A nanobody against an Asp23/Gls24 family protein

The surface this nanobody covers is made of a loop near the target's N terminus, the helix that follows it, and the end of a second helix from much later in the chain. It offers exposed backbone and a cluster of hydrophobic side chains, with charged residues alongside. The target is an Asp23/Gls24 family envelope stress response protein from Chloroflexota, and the sequence used may be a single domain of it.

Target sequence: MSETNPLGNIFVSHRAIASIAHMAAIESYGVVGLAAKNLAEDLANKIVKDPSKGVEVEFKDDGIIVDLYIIVEYGTRIKMVTSSVAENVRYQIEKWLELPVKEVNVHVRGLRISDTD

Starting nanobody: QVQLVESGGGLVQTGGSLRLSCAASGRTLSNGPTGWFRQAPGKEREFVSSINWSLEATFYANSVKGRFTISRDNAKNTVYLQMNSLKAEDTAVYYCAAADPNRPRPFREETFDYWGQGTQVTVSS

The two are predicted to dock like this:
């Protein structure tokens, strides 16, 4: 058995990282879904289903940088939601892939009103 | 209870190709990873490649990236390892391994619950 750092001895695809980040984000309280980075204004708040469309990953020498684009439920505390998402995304990526995470940047693309009473 | 049976090993010259198969029987391999490890004489068993269907993700040891391709046929409950551009250093017994349920770190031996008996791959000059 080798001790491996995935950045060193194991190749981990963009898709693996994006899938885990997507899972971690949609599990977080206050997150309705992910959105694409570069949609036109009239397409804002469209939820994307493909993990690779709402998550960007950049490899650096000392870790990865992850950018997520989320849609948040109206009436939640946005700063608390984004911090919670960033923490959970970092935790899940490190747990599942043993990749050192340098930054998790969470961008709010839109707000949505829930249909709850 | 999953039984894993490897096939496709053999003797091949440097630069050649082989395709290994890992057929699972018993329970269907569902969301968990399936992968390949190898052990050369006198060396520790090392990770080669794995595929995690629920993450839609593949993993490769750096030493095989670009030469080996892992794939899965859900209808046949079988995982394949296509090995191209084989080198003498690829000589080893190749083991199929699987985990159920889905677990973190699909490249660590400890993650996998089920193991095949292995198939010999020998690469000669």

All structures and binding changes here come from a model's prediction of each variant's interface, and none is measured. Residues are numbered sequentially along each chain, without an antibody numbering scheme.

At the start, the nanobody's framework lies along the target loop from Gly8 to Phe11. CDR2 covers the target helix around Arg15, Ala16 and Ile20, and CDR3 meets target Lys95, Trp96, Leu97 and Glu98. Each step mutates the running best, initially the starting nanobody, and is judged against it. Mutations always refer to the binder.

Step 1 makes L55W/F59L/R103Y/R105V, and computed binding goes down. In CDR2, Leu55 rests on target Ile20 and Trp96, whereas the bulkier tryptophan lies against Ser19 and Pro51. Leu59 keeps target Val12 but trades Ala16 and Leu97 for Ile10. In CDR3, Val105 loses the arginine's hydrogen bonds to the target backbone and its salt bridge with Glu98. New packing by Tyr103 on target Trp96 apparently does not make up for this rearrangement.

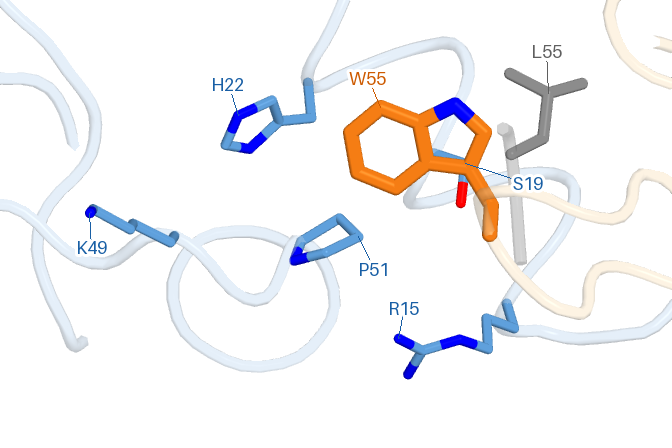
L55W, with the old binder laid onto the new pose, shows the old side chain in gray, the new one in orange, and target residues including Arg15, Ser19 and Pro51 in blue. Dashes in these pictures mark polar contacts in a single prediction; the text goes by what most predictions agree on, which may be fewer bonds.

Step 2 brings T58L/P104G/F107Y/E109L, and predicted affinity is lower. Tyr107 adds a hydrogen bond to the backbone of target Leu97, but Gly104 gives up the proline's packing on target Lys95 and Trp96. Positions 58 and 109 make little or no contact either way. Replacing a rigid ring with glycine may loosen CDR3, though the four mutations cannot be separated.

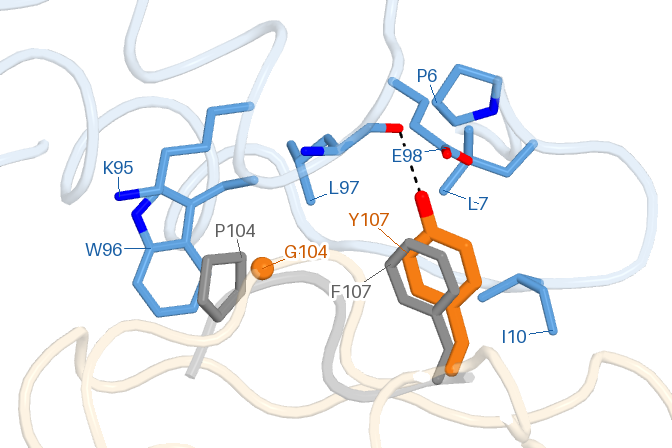
F107Y and P104G are shown with target Leu7, Ile10, Lys95, Trp96 and Leu97.

Step 3 is N52H alone, and computed binding goes up. Asn52 in CDR2 only grazes target Trp96, while histidine packs against it, plausibly because its flat ring suits the broad indole surface. The gain comes even though binder Asn102 stops packing on that tryptophan and binder Phe107 stops packing on target Glu98. N52H is carried forward in the running best.

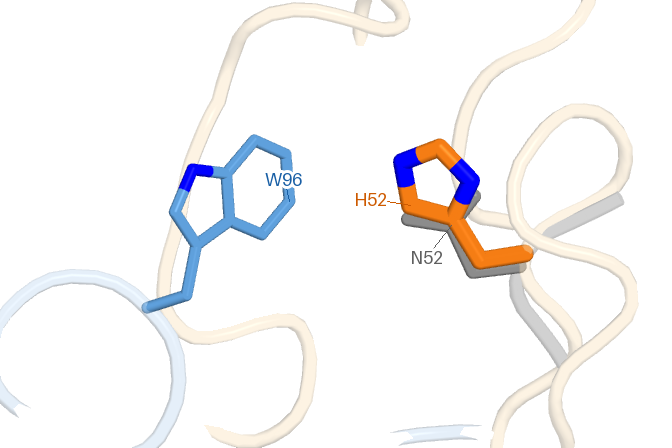
N52H is shown beside target Trp96.

With E56Y/F59Y/P101A/P106Y in step 4, predicted affinity is far lower. The model cannot place this variant reliably, so only the old contacts offer clues. Glu56 forms a salt bridge with target Arg15, which tyrosine cannot do, and Phe59 sits among target Val12, Ala16 and Leu97, where a hydroxyl may fit poorly. Losing two prolines could also reshape CDR3.

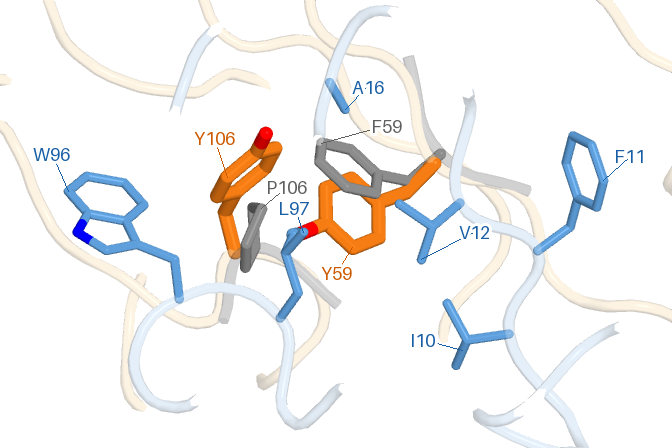
F59Y and P106Y appear with target Val12, Ala16, Trp96 and Leu97.

Step 5 changes CDR3 by A99G/R103Q/P104G/R105T, and computed binding goes down sharply. Thr105 still hydrogen bonds to the target backbone and to target Glu98, but it cannot form the arginine's salt bridge. Gly104 again loses the packing on target Lys95 and Trp96. Positions 99 and 103 have little direct contact to lose, although two new glycines could make the loop costlier to hold in shape.

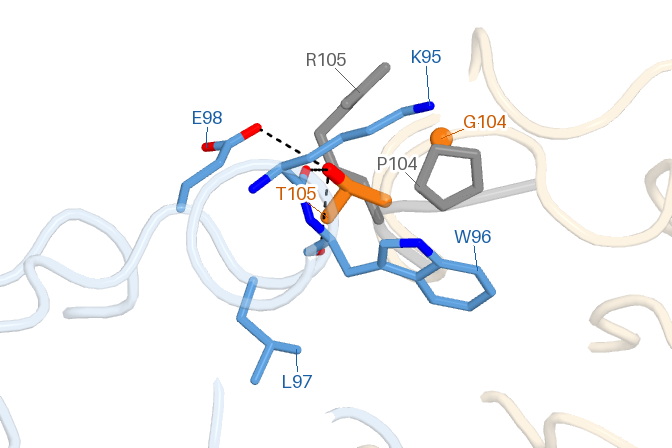
R105T and P104G are drawn against target Lys95 through Glu98.

In step 6, T58I/P101R/R103G/P104I gives lower predicted affinity. Ile104 packs on target Lys95 and Trp96 just as proline does, and the other three positions are marginal to the interface before and after. The contacts do not explain the drop. Lost loop stiffness is one possibility.

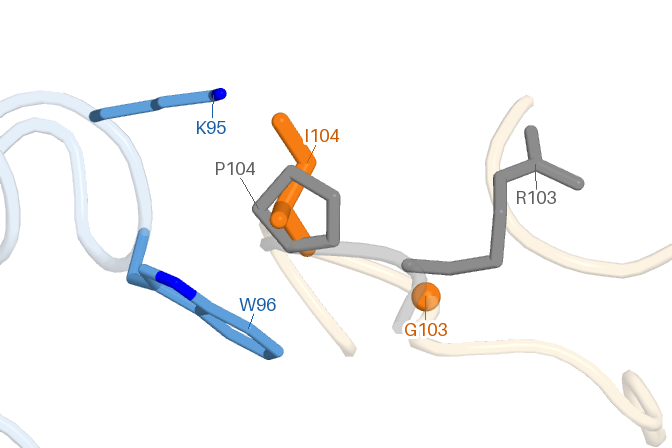
P104I and R103G are shown near target Lys95 and Trp96.

Step 7 introduces A57L/F59I/F107G/R108K, and computed binding goes down a long way. No dependable arrangement of the complex emerges. In the running best, Phe59 and Phe107 both touch target Leu97, and Phe107 also covers target Leu7 and Ile10. Removing both rings probably strips away much hydrophobic packing, though the changes facing target Ala16 and Glu98 may contribute.

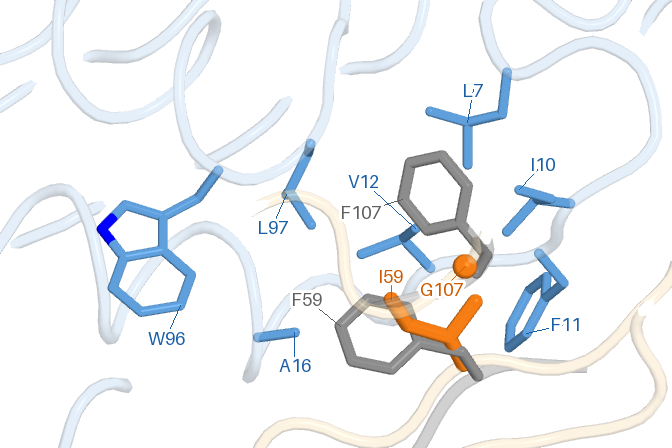
F59I and F107G appear with target Leu7, Ile10, Val12, Ala16 and Leu97.

Step 8 makes P33A/A57V/D100G/F107Y, and predicted affinity is higher. Val57 keeps the alanine's contact with target Ala16 and extends to Arg15. Tyr107 stays on target Ile10 and Leu97, leaves Leu7, and adds hydrogen bonds to Glu98 and the Leu97 backbone, while binder Arg105 loses its salt bridge with that glutamate. Positions 33 in CDR1 and 100 in CDR3 make no lasting contact but could affect loop shape. No single mutation can take the credit, and all four join His52 in the running best.

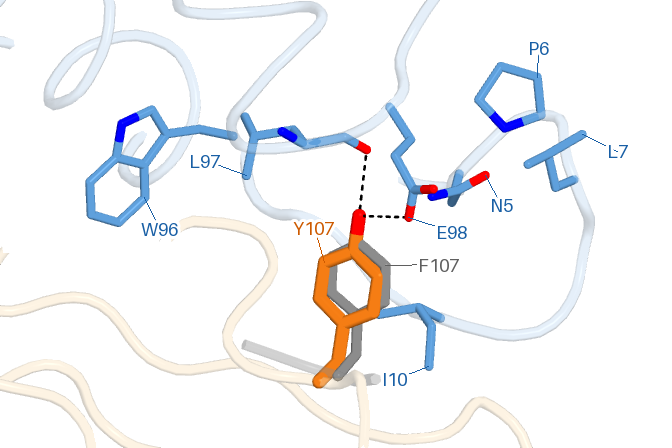
F107Y is shown with target Leu7, Ile10, Leu97 and Glu98.

For L55Q/P104K/P106I/Y107S in step 9, predicted affinity is much lower. The variant's placement is too uncertain for its contacts to be read. Leu55 and Pro104 previously give target Trp96 nonpolar neighbors, and both become polar or charged. Serine retains a hydroxyl at 107 but lacks the ring that covers target Ile10 and Leu97. Lost hydrophobic contact is a likely cause.

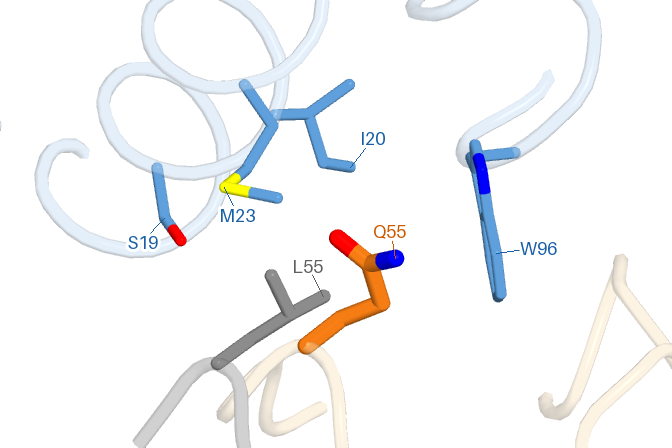
L55Q is drawn with target Ser19, Ile20, Met23 and Trp96.

Step 10 applies H52N/E56G/V57I/Y107F, and computed binding goes down. Gly56 loses a faint contact with target Arg15, Ile57 shifts from that arginine to target Ile20, and Phe107 drops the tyrosine's hydrogen bonds. Binder Phe59 also leaves target Ala16. Undoing step 3 may matter, yet Asn52 packs on target Trp96 here, so the mere presence of that contact does not settle the outcome.

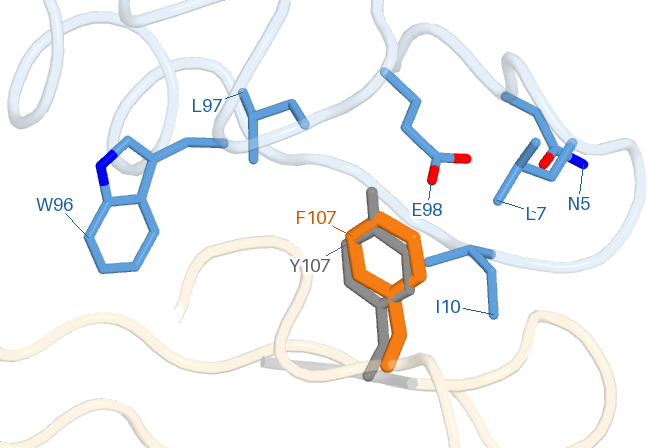
Y107F appears beside target Leu7, Ile10, Leu97 and Glu98.

After H52V/L55Y/R103Y/P106V in step 11, computed binding goes down steeply, and the model settles on no trustworthy complex. In the running best all four positions border target Trp96, with His52 and Leu55 packed against it. A short branched residue at 52 and a large ring at 55 may spoil that fit.

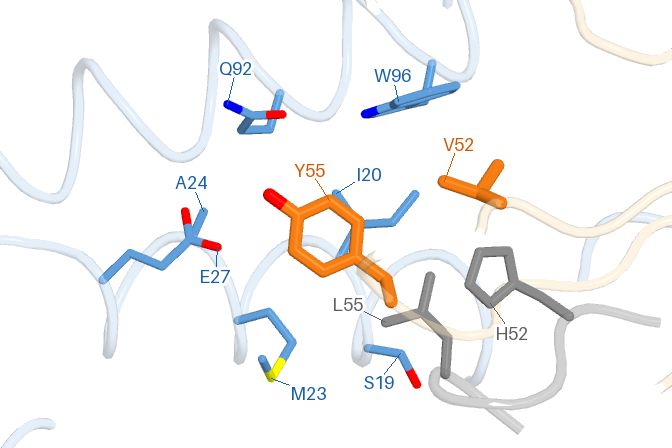
L55Y and H52V are shown with target Ile20, Met23 and Trp96.

Step 12 is H52F/L55M/P104A/Y107R, and predicted affinity is far lower. The new contacts are unknown because the binding geometry is uncertain. Three residues that pack on target Trp96 change together, and a charged arginine replaces the ring lying on target Ile10 and Leu97. Either disturbance could be responsible.

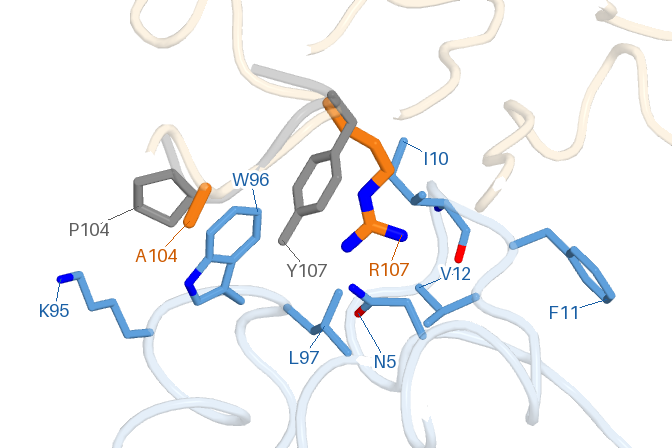
Y107R and P104A, with the variant laid onto the earlier design's pose, are shown near target Ile10, Lys95, Trp96 and Leu97.

Step 13 is R108L alone, and computed binding goes down sharply. Arg108 in CDR3 forms a salt bridge with target Glu98, whereas leucine makes no persistent contact. Binder Arg105 regains its own bridge to that glutamate without rescuing the design. Farther away, binder Val57, Phe59 and Asn62 lose contacts with target Arg15, Ala16 and Phe11, respectively. The loss belongs to this one mutation, which suggests that the charge pair helps seat the whole nanobody.

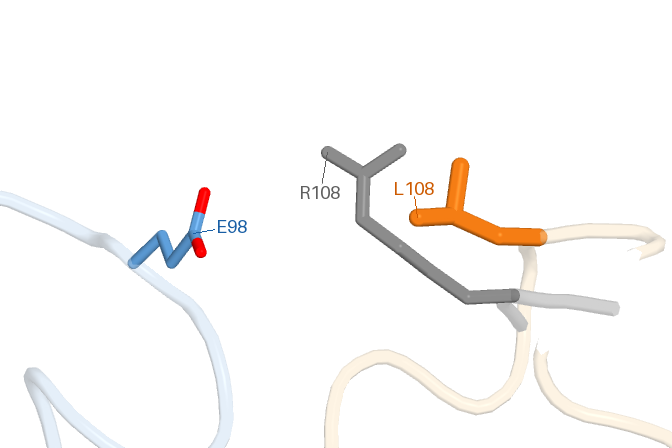
R108L is shown opposite target Glu98.

In step 14, E56V/T58V/F59G/R108Q leaves predicted affinity much lower. Gly59 loses the ring's packing on target Ala16 and Leu97, and neutral Gln108 only brushes target Glu98. CDR2 gains backbone hydrogen bonds to target Ser13, and Val56 packs on target Arg15 and Ala16, but binder His52 and Leu55 both come off target Trp96. New contacts can thus accompany a poorer interface, and the missing salt bridge fits the lesson of step 13.

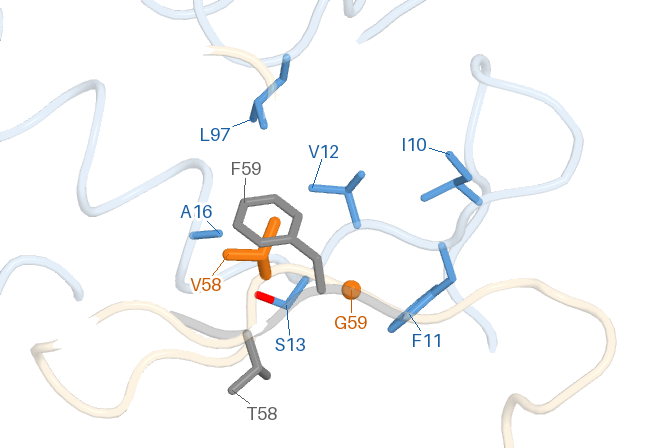
F59G and T58V appear with target Phe11, Val12, Ser13, Ala16 and Leu97.

Step 15 is Y107F alone, and computed binding is essentially unchanged. Phenylalanine cannot make the hydrogen bonds to target Leu97 and Glu98, but it still packs on Ile10 and Leu97 and picks up Leu7. Binder Arg105 recovers its salt bridge, while binder Asn62 loses a hydrogen bond to target Phe11. The hydroxyl seems dispensable or compensated for, so the gain in step 8 probably owes more to the other mutations. The running best keeps Tyr107.

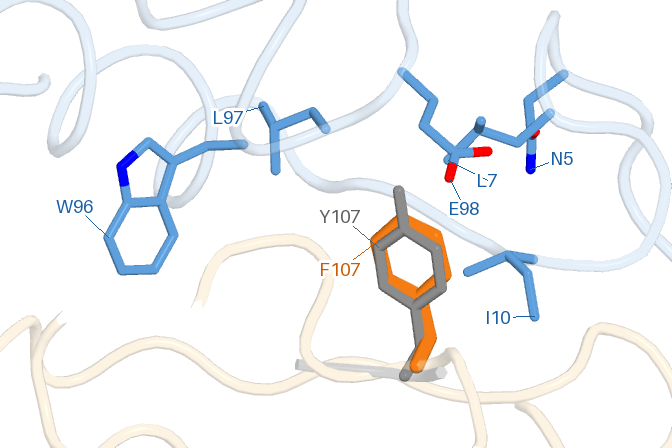
Y107F is drawn among target Leu7, Ile10, Trp96, Leu97 and Glu98.

With R103L/P104I/R105Y/Y107L in step 16, predicted affinity is far lower, and the nanobody has no well-defined position. Arg105 in the running best hydrogen bonds to the backbone of target Lys95 and Trp96, and Tyr107 supplies a flat packing surface. The replacements are largely hydrophobic, which suggests that hydrophobicity cannot stand in for shape and polar pairing in this loop.

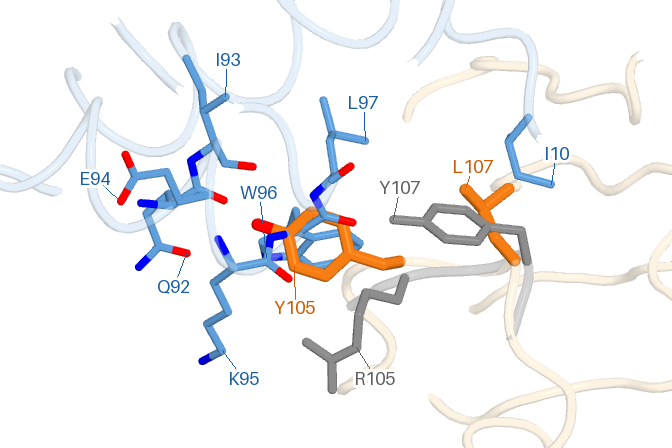
Y107L and R105Y, with the variant laid onto the earlier design's pose, appear near target Ile10, Lys95, Trp96 and Leu97.

Step 17 makes V57R/R103V/P106R/Y107R, and computed binding goes down heavily. With no reliable structure, the explanation is tentative. Arginine at 57 would bring positive charge next to target Arg15, where valine packs, and arginine at 107 would bring it onto nonpolar target Ile10 and Leu97.

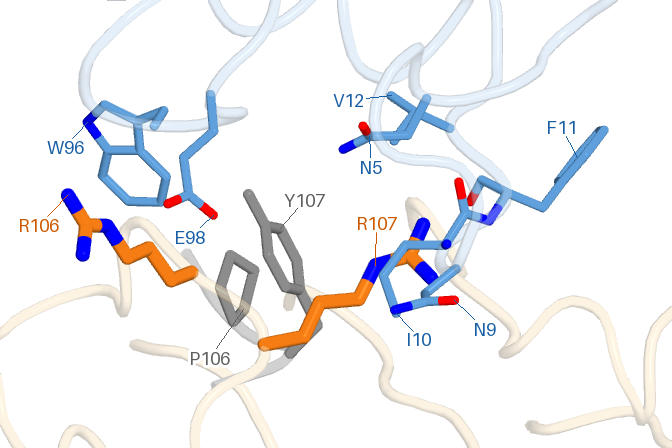
Y107R and P106R, with the variant laid onto the earlier design's pose, are shown with target Ile10, Phe11, Trp96 and Glu98.

Step 18 brings P104L/P106L/Y107N/R108F, and predicted affinity is much lower. The model again leaves the complex unresolved. The mutations remove two CDR3 prolines, the ring on target Ile10 and Leu97, and the charge paired with target Glu98. Given step 13, losing Arg108 might be enough by itself.

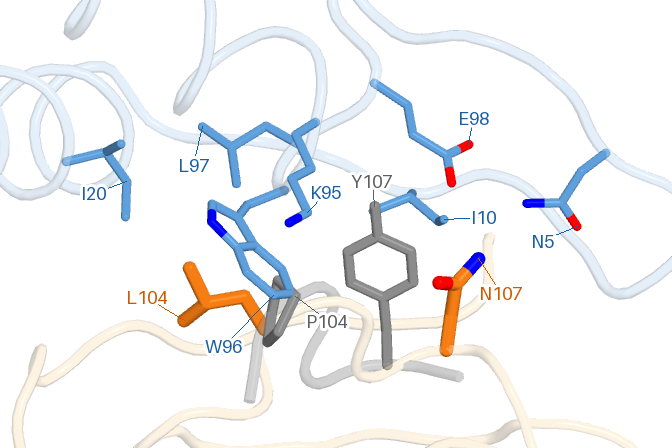
Y107N and P104L appear with target Ile10, Lys95, Trp96, Leu97 and Glu98.

The overall best is the design from step 8, which carries P33A/N52H/A57V/D100G/F107Y. Its predicted affinity is far higher than that of the starting nanobody, and its interface is modelled with confidence.

Final nanobody: QVQLVESGGGLVQTGGSLRLSCAASGRTLSNGATGWFRQAPGKEREFVSSIHWSLEVTFYANSVKGRFTISRDNAKNTVYLQMNSLKAEDTAVYYCAAAGPNRPRPYREETFDYWGQGTQVTVSS

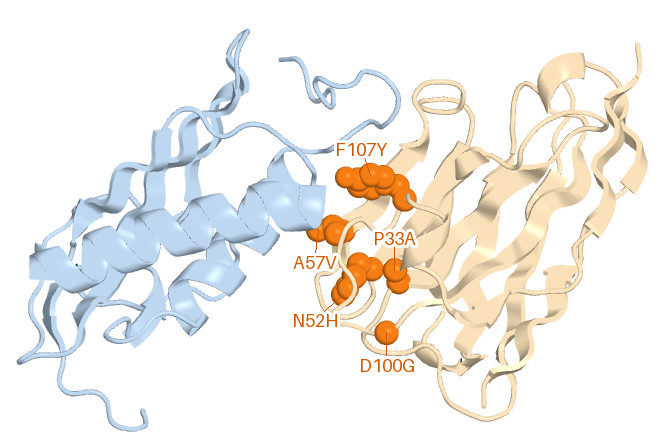
The whole final complex shows the target in pale blue and the binder in pale orange, with side chains that differ from the start as orange spheres.

Against this target, the predictions favor a binder that surrounds Trp96, covers Ile10 and Leu97, and pairs a positive charge with Glu98. The clearest evidence comes from single mutations in the binder: arginine is strongly preferred to leucine at 108, histidine is preferred to asparagine at 52, and tyrosine and phenylalanine serve about equally at 107. Combined mutations suggest, less firmly, keeping Leu55 and Pro104 against target Trp96, Phe59 against target Ala16 and Leu97, a small nonpolar residue such as valine at 57, and Arg105 along the target backbone. Framework residues Phe47, Tyr60, Asn62 and Lys65 hold the target's N-terminal loop, though no step tests them.

The predictions disfavor removing the charge at 108. They also go against variants that lose the aromatic ring at 59 or 107, replace the CDR3 prolines, or alter several neighbors of target Trp96 at once, although those changes are seen only in combination with others.